# Side-chain replacements in a minibinder against a Microbulbifer glyoxalase

The target was a glyoxalase from an unclassified Microbulbifer, and the sequence used may be one domain of the protein. The site comprised a helix bearing hydrophobic and acidic side chains, together with a neighbouring loop.

Target sequence: MQILLNIDVDDLSRGSNFYCDAFGLHEGRRLGTDVVEILGGSIPIFLKQRDPGAWPINSKKNINSYDRHWTPVHMDVVVEELLLAIERVVDTGGQMNGNIQKRKWGIKASLSDPFGNSYYLMQFNKGGSAAADL

Starting 90-residue minibinder: PRRYIADARDQAGTRYTIRFEVDGEPSRIEIERARVTVTRHPSPGRREPMSAVIAALAHRDDAGRLRIAVIAEDPDGENRFVHGVARELN

The two are predicted to dock like this:
């Protein structure tokens, strides 16, 4: 079984620039005019352009939005140096959400990308890892 | 130790002064919290010391400028991400 991550973006070039610049990733394939593969992480990411306010076929009930919001699912992104990762995210259009959280295994920060997704950046204590400490 | 100062900002544009010191050349250095002081400037002439420094890192950007990034706690317990360009104090 393999997991692929799909992220909707309102602008494919801006989305690719964010993920490549903030996280040190790179483009892979381009599929048609509206999808780009992002490689270099632990799983492939597919950015898919979806215009704001675009509808699924059957209803206005499912208006897509790129505003920040709570979701029951999020990513945790493990980084070597949290402050550098935060700076890259902020410098490329993301933002830090609230307080840094200390844990026995290290520190984490909640951040948002420019497309309304929230996630944690996590820095483990020296010598630690997700496999060893979570 | 070599001493530095930065005019810095948070995401809302609020001004801060960061003072820090390091031993040697600060090319990419995590800074001990006890060696960093952060002051918030909420308005002209007003200075508020931050209550704690959670983490600090000095590094060189692509243009070769020394930058300082800090997570600091204000007196209300809110964390602030503050960063700016540093210069050495003579």
């Amino acid at each position: 079984m393999q997991i692929l991550l799909n992220i909707d973006v309102d602008d494919l070039s801006r989305g690719s620039n964010f993920y490549c610049d903030a996280f040190g990733l790179h483009e892979g394939r381009r599929l048609g005019t509206d999808v780009v593969e992002i490689l270099g992480g632990s799983i492939p990411i597919f950015l898919k352009q979806r215009d704001p306010g675009a509808w699924p076929i059957n209803s206005k009930k499912n208006i897509n939005s790129y505003d920040r919001h709570w979701t029951p699912v999020h990513m945790d992104v493990v980084v070597e140096e949290l402050l550098l990762a935060i700076e890259r995210v902020v410098d490329t259009g993301g933002q830090m959400n609230g307080n840094i959280q200390k844990r026995k295994w290290g520190i984490k920060a909640s951040l948002s990308d420019p497309f309304g997704n929230s996630y944690y950046l996590m820095q483990f204590n020296k010598g630690g890892s997700a496999a060893a400490d979570l | 130790p070599r001493r530095y100062i930065a005019d810095a900002r948070d995401q809302a544009g609020t001004r801060y002064t960061i003072r820090f010191e390091v031993d040697g050349e600060p090319s990419r250095i995590e800074i001990e919290r006890a060696r960093v002081t952060v002051t918030r400037h909420p308005s002209p002439g007003r200075r508020e010391p931050m209550s704690a420094v959670i983490a600090a890192l000095a590094h060189r950007d692509d243009a070769g400028r020394l930058r300082i990034a800090v997570i600091a706690e204000d007196p209300d317990g809110e964390n602030r991400f503050v960063h700016g360009v540093a210069r050495e104090l003579n």

All structures and binding effects here were model predictions, and experiments might show otherwise.

The starting binder, which served as the first lead, faced the site mainly with strands 4, 5 and 6. Its Ala55, Leu57, Ala69 and Ile71 gathered around target Leu83, while its His59, Arg67 and His83 made polar contacts with target Glu87. Binder Gln11 and Asn79 hydrogen-bonded to the target loop.

## Glu30 to Ala and Leu57 to Ser

This mutant was a weaker predicted binder than the current lead. Loop position 30 had no steady target contact with either side chain. On strand 4, Ser57 still touched target Leu83, but binder His59 lost its hydrogen bond to target Glu87. Serine's smaller surface may have mattered, although neither replacement was tested alone.

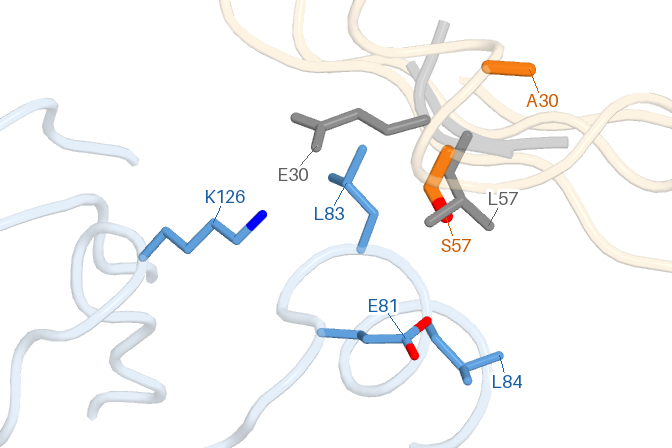
Leu57 to Ser and Glu30 to Ala with target Glu81, Leu83 and Leu84, showing old side chains in gray, new ones in orange and target residues in blue. In every panel, a dashed line is a polar contact in that particular model; the text goes by what most predictions agree on, which may be fewer bonds.

## Ile71 to Lys and Glu78 to Leu

The modelled grip on the target loosened greatly, and no reliable binding position emerged. Ile71, on strand 5, had rested against target Leu83 and Ile100, whereas Glu78, on strand 6, only grazed target Asn99. Burying a charge between hydrophobic side chains was the likelier problem.

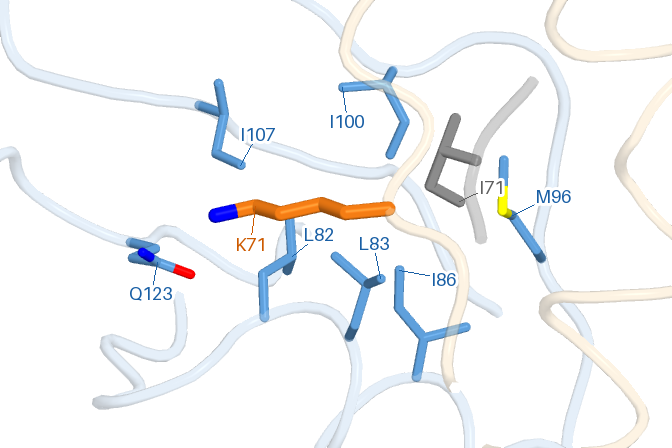
Ile71 to Lys, overlaid on the earlier pose, near target Leu83, Ile86 and Ile100.

## Gln11 to Asn and Asn79 to Leu

Carrying these replacements, the binder was predicted to attach more firmly, and it became the current lead. Loop residue Asn11 kept glutamine's hydrogen bond to the backbone of target Met96 and added one to that of Gly98. On strand 6, Asn79 had bonded to target Asn99 and, through its side chain, to the Ile100 backbone. Leu79 instead paired backbone to backbone with Ile100 and lay against Ile100 and Lys102.

The binder shifted, forming a salt bridge from its Glu73 to target Lys102 and giving up the one from its Arg67 to target Glu87.

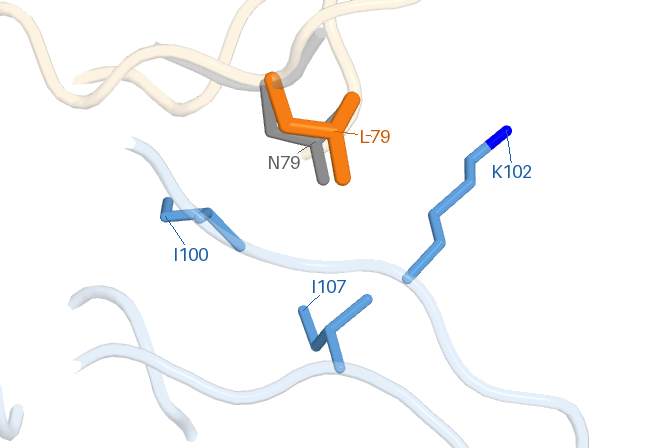
Asn79 to Leu near target Ile100, Lys102 and Ile107, with the old binder overlaid on the new pose.

## Glu78 to Ala and Leu79 to Ala

With both alanines, the predicted complex seemed far more loosely bound and had no dependable arrangement. Glu78 had scarcely reached target Asn99, so the more plausible cause was removing leucine's hydrophobic cover from target Ile100 and Lys102.

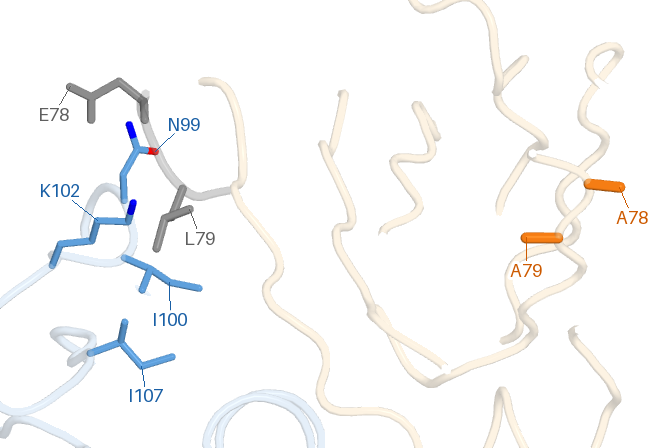
Leu79 to Ala and Glu78 to Ala, overlaid on the earlier pose, near target Asn99, Ile100 and Lys102.

## Phe81 to Met

This change hurt predicted binding. Phe81, on strand 6, had contacted target Leu83, Ile86, Glu87 and Met96. Methionine traded Glu87 for Ile100, while binder Leu79 lost its backbone pairing and binder Asn11 its bond to target Met96. A rigid ring may have seated the binder better than a flexible chain.

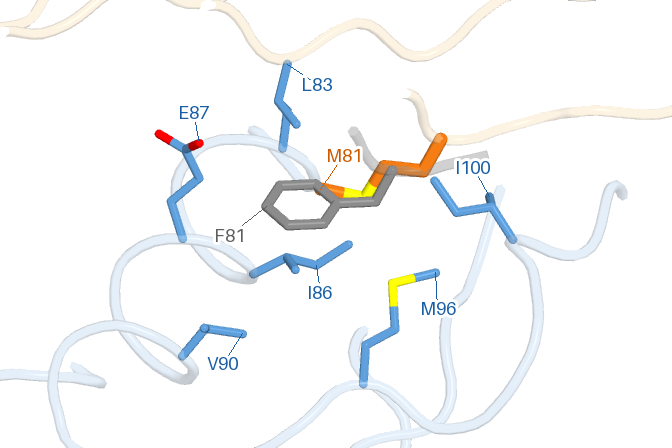
Phe81 to Met among target Leu83, Ile86, Glu87, Met96 and Ile100.

## His59 to Arg

This replacement did not appreciably alter the binder's computed affinity, and it was not kept. Histidine, on strand 4, had leaned on target Glu87. Arginine added salt bridges to Glu87 and Asp91, but exposed charge pairs often gain little over their interactions with water.

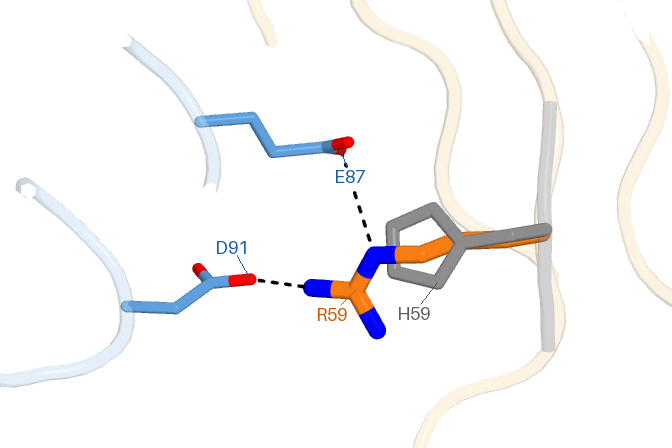
His59 to Arg beside target Glu87 and Asp91.

## Leu79 to Tyr and Phe81 to Leu

This mutant was predicted to be a much weaker binder than the current lead. Tyr79 reached target Ile107 but lost the backbone pairing with Ile100. Leu81 retained target Ile86 and Met96 while losing Leu83 and Glu87, and binder Glu73's salt bridge disappeared. Moving the ring along the strand apparently spoiled the fit, though either replacement could have been responsible.

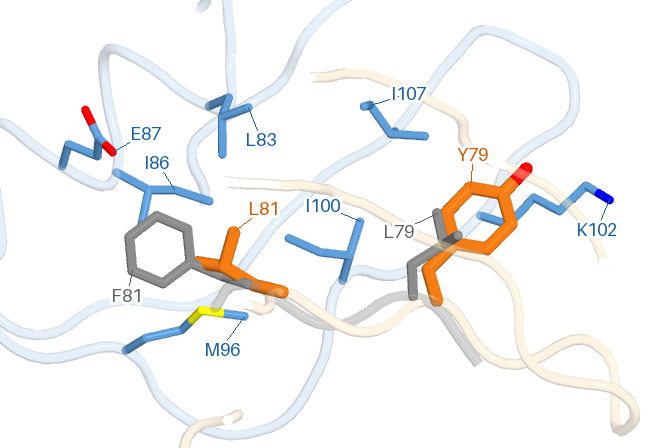
Phe81 to Leu and Leu79 to Tyr near target Ile86, Met96, Ile100 and Ile107.

## Ile71 to Trp and Leu79 to Trp

The predicted grip loosened sharply, leaving no trustworthy placement of the binder. Both original side chains had touched target Ile100, and two bulky rings probably overcrowded that space.

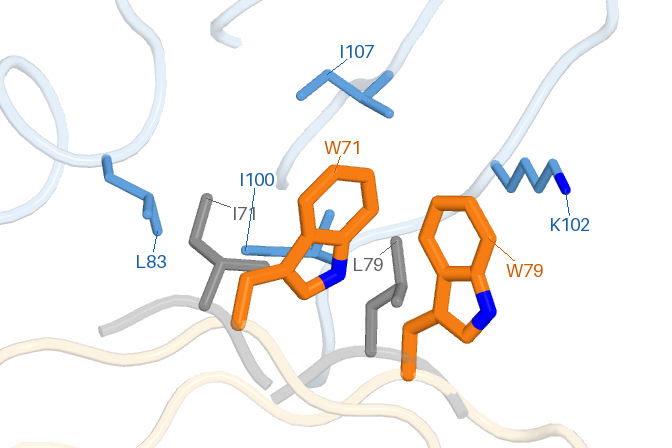
Leu79 to Trp and Ile71 to Trp near target Leu83, Ile100, Lys102 and Ile107.

## His59 to Arg and Arg80 to Tyr

Carrying this pair, the binder was expected to attach more firmly, and it became the current lead. Arg59 again bridged target Glu87 and Asp91. On strand 6, Tyr80 settled against target Asn99, which arginine had only brushed. Binder Leu57 regained contact with target Leu83 and Leu84, and the backbone of binder Gly77 bonded to target Lys102. Because Arg59 alone had been neutral, the gain pointed to Tyr80, by itself or together with Arg59.

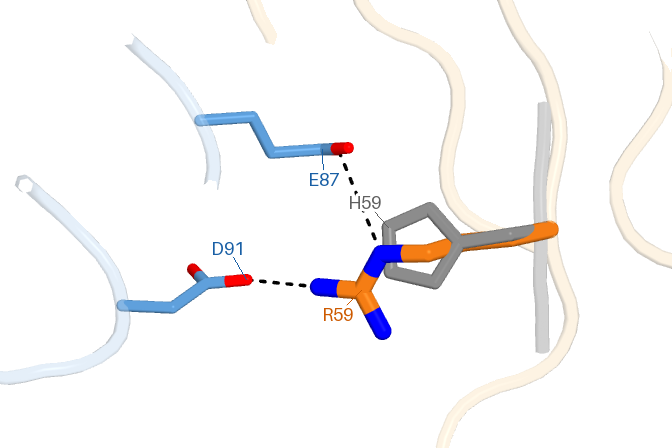
His59 to Arg with target Glu87 and Asp91.

## Leu79 to Gln

With glutamine, the modelled complex seemed much more loosely bound. Position 79 exchanged its backbone pairing and Lys102 contact for hydrogen bonds to target Asn99 and the Ile100 backbone, resembling the starting asparagine. The binder shifted, and its Asn11 lost its bonds to the target loop. The polar side chain appeared to favor a poorer alignment.

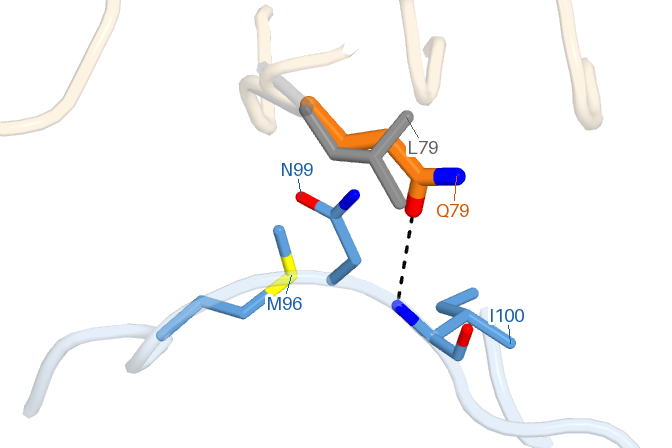
Leu79 to Gln near target Met96, Asn99 and Ile100, with the old binder overlaid on the new pose.

## Asn11 to Gln

This reversion was roughly neutral for predicted binding, so Asn11 stayed. Glutamine touched target Met96 and Gly98 without asparagine's hydrogen bonds to their backbones. Those bonds thus looked dispensable, suggesting that Leu79 had supplied most of the earlier joint gain.

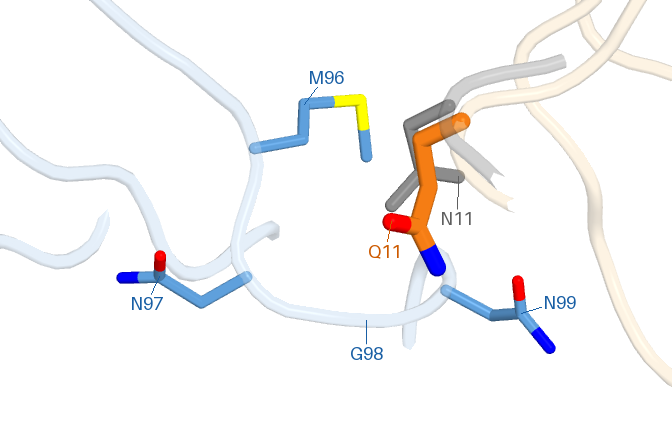
Asn11 to Gln beside target Met96, Asn97, Gly98 and Asn99.

## Arg59 to Lys and Phe81 to Gly

These replacements greatly decreased the computed affinity, and the binder found no convincing position. Lysine preserved the charge facing target Glu87 and Asp91. Glycine, however, removed the ring covering target Leu83, Ile86 and Met96 and is a poor strand former, making it the stronger suspect.

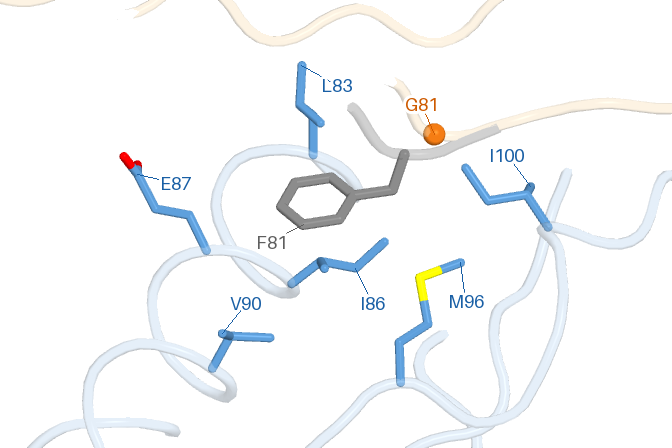
Phe81 to Gly near target Leu83, Ile86, Glu87 and Met96.

## Arg59 to His and Ala69 to Val

This mutant was a far weaker predicted binder than the current lead. His59 hydrogen-bonded to target Glu87, and binder Arg67 took over the salt bridges to Glu87 and Asp91. On strand 5, Val69 pressed against target Leu83 and Glu87, which alanine had hardly touched. These contacts did not explain the loss; valine may have crowded the helix, or Arg59 may have mattered more once Tyr80 was present.

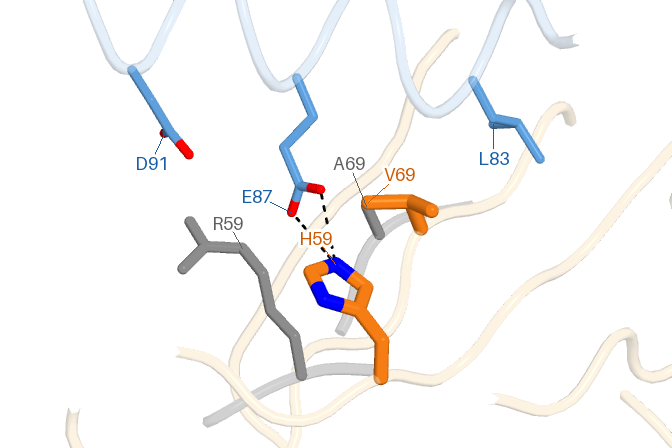
Arg59 to His and Ala69 to Val facing target Leu83, Glu87 and Asp91.

## Ile71 to Gly

The computed grip loosened markedly. Glycine left only a trace of isoleucine's contact with target Leu83 and Ile100, and binder Gly77 lost its bond to target Lys102. Binder Phe81 gained contact with Ile100, but apparently could not make up for the gap.

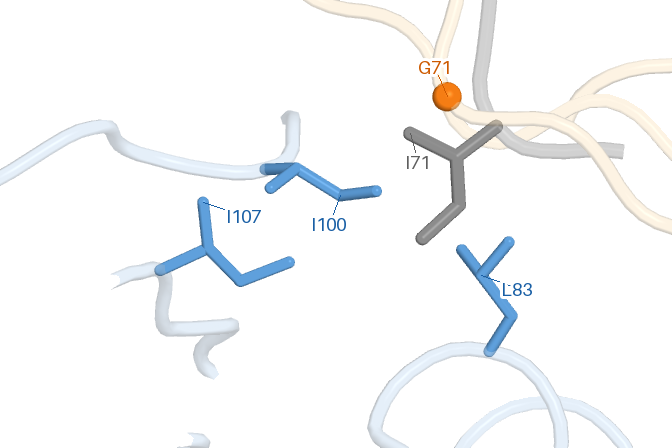
Ile71 to Gly near target Leu83, Ile100 and Ile107.

## Glu73 to Arg

Carrying Arg73 on strand 5, the binder was predicted to attach less firmly. The salt bridge to target Lys102 vanished, and arginine found no steady partner. Binder Gly77 and Leu79 also lost hold of Lys102, suggesting that glutamate had helped position it.

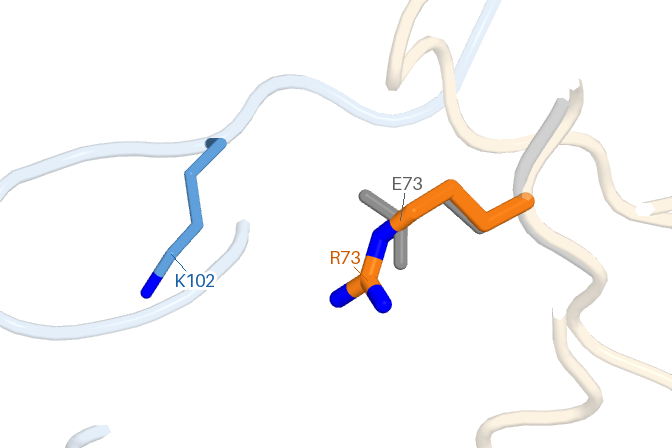
Glu73 to Arg beside target Lys102.

## Leu79 to Asn

With asparagine restored, the predicted complex seemed far more loosely bound and lacked a reliable pose. Leucine had covered target Ile100 and Lys102. Although the starting design had accommodated asparagine, this result, like that for glutamine, argued for a hydrophobic side chain here.

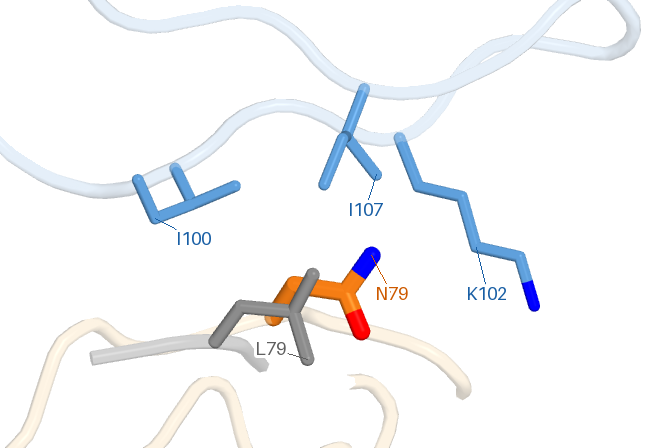
Leu79 to Asn near target Ile100, Lys102 and Ile107.

## Leu57 to His

This change helped predicted binding, and the mutant became the current lead. Leucine had lain on target Leu83 and Leu84. Histidine gave up Leu83, kept Leu84 and hydrogen-bonded to Glu87, which binder Ala69 and Phe81 now also contacted. A ring offering both a flat surface and a polar nitrogen seemed suited to this boundary between hydrophobic and acidic residues.

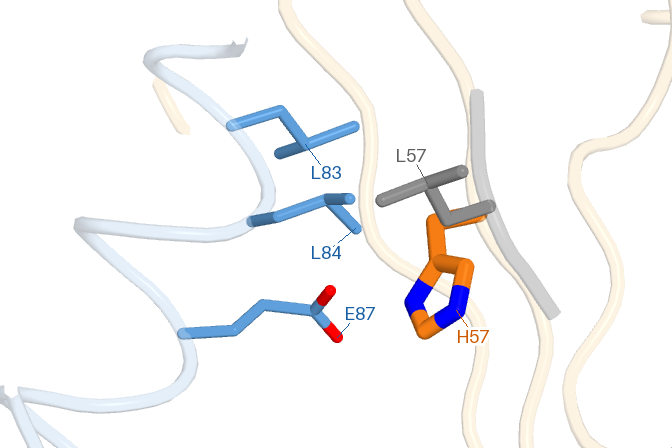
Leu57 to His facing target Leu83, Leu84 and Glu87.

## Ala56 to Gly

This replacement left the modelled affinity essentially unaltered, and Ala56 was retained. On strand 4, both residues only skimmed target Leu83, so the methyl group probably contributed little to the interface.

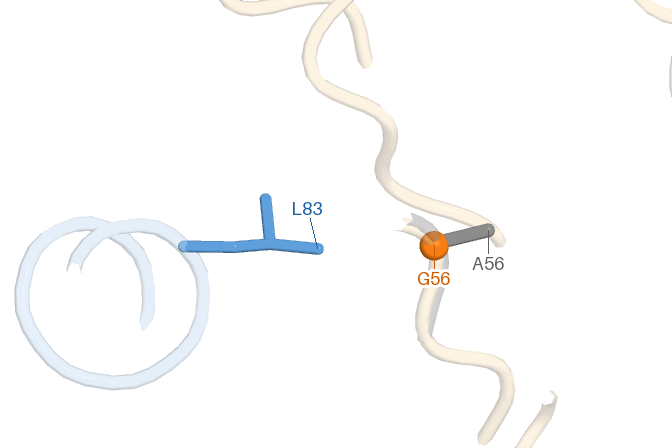
Ala56 to Gly near target Leu83.

## Glu73 to Leu and Phe81 to Arg

This mutant was predicted to be a weaker binder than the current lead. Leu73 lost the salt bridge to target Lys102. Arg81 still touched target Ile86 and Met96 and formed a salt bridge with Glu87, but it lost Leu83, and binder His57 no longer hydrogen-bonded to Glu87. Either replacement could have caused the decline.

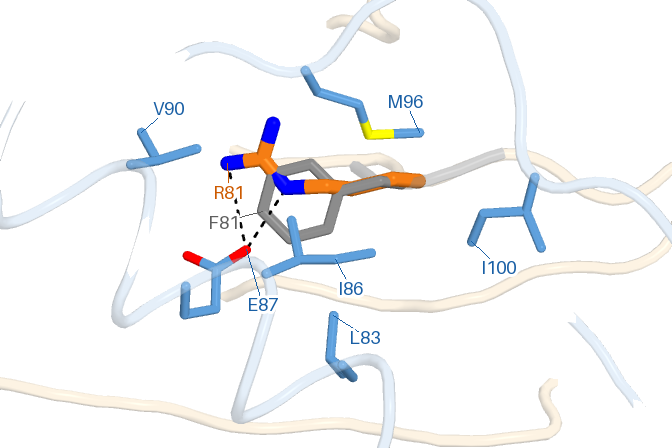
Phe81 to Arg among target Leu83, Ile86, Glu87 and Met96.

## The final design

The best design carried Gln11 to Asn, Leu57 to His, His59 to Arg, Asn79 to Leu and Arg80 to Tyr. It was predicted to bind far better than the starting design, with a confidently modelled interface.

Final sequence: PRRYIADARDNAGTRYTIRFEVDGEPSRIEIERARVTVTRHPSPGRREPMSAVIAAHARRDDAGRLRIAVIAEDPDGELYFVHGVARELN

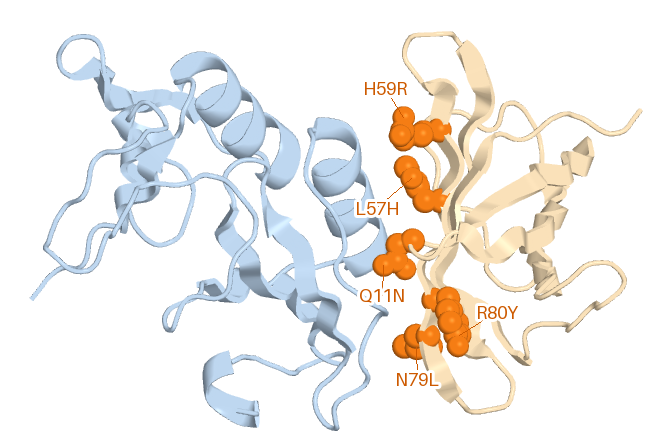
The whole final complex, with the target in pale blue, the binder in pale orange and side chains differing from the start as orange spheres.

## What this target wants from a binder

The predictions favored a closely fitted hydrophobic centre: binder Ile71 against target Leu83 and Ile100, binder Phe81 over target Leu83, Ile86 and Met96, and binder Leu79 against target Ile100 and Lys102, with its backbone paired to Ile100.

Around that centre, they favored an acid at binder position 73 for target Lys102, histidine at 57 for target Leu84 and Glu87, and tyrosine at 80 against target Asn99. The tyrosine helped in company with binder Arg59, which faced target Glu87 and Asp91. Binder positions 11 and 56 tolerated the modest replacements tried.

The predictions disfavored glycine at binder position 71, polar amides at 79, methionine at 81 and a positive charge at 73. Paired replacements also cautioned, less conclusively, against charged, very small or oversized side chains in the centre, and against enlarging binder Ala69. Added salt bridges or contacts did not by themselves ensure stronger predicted binding.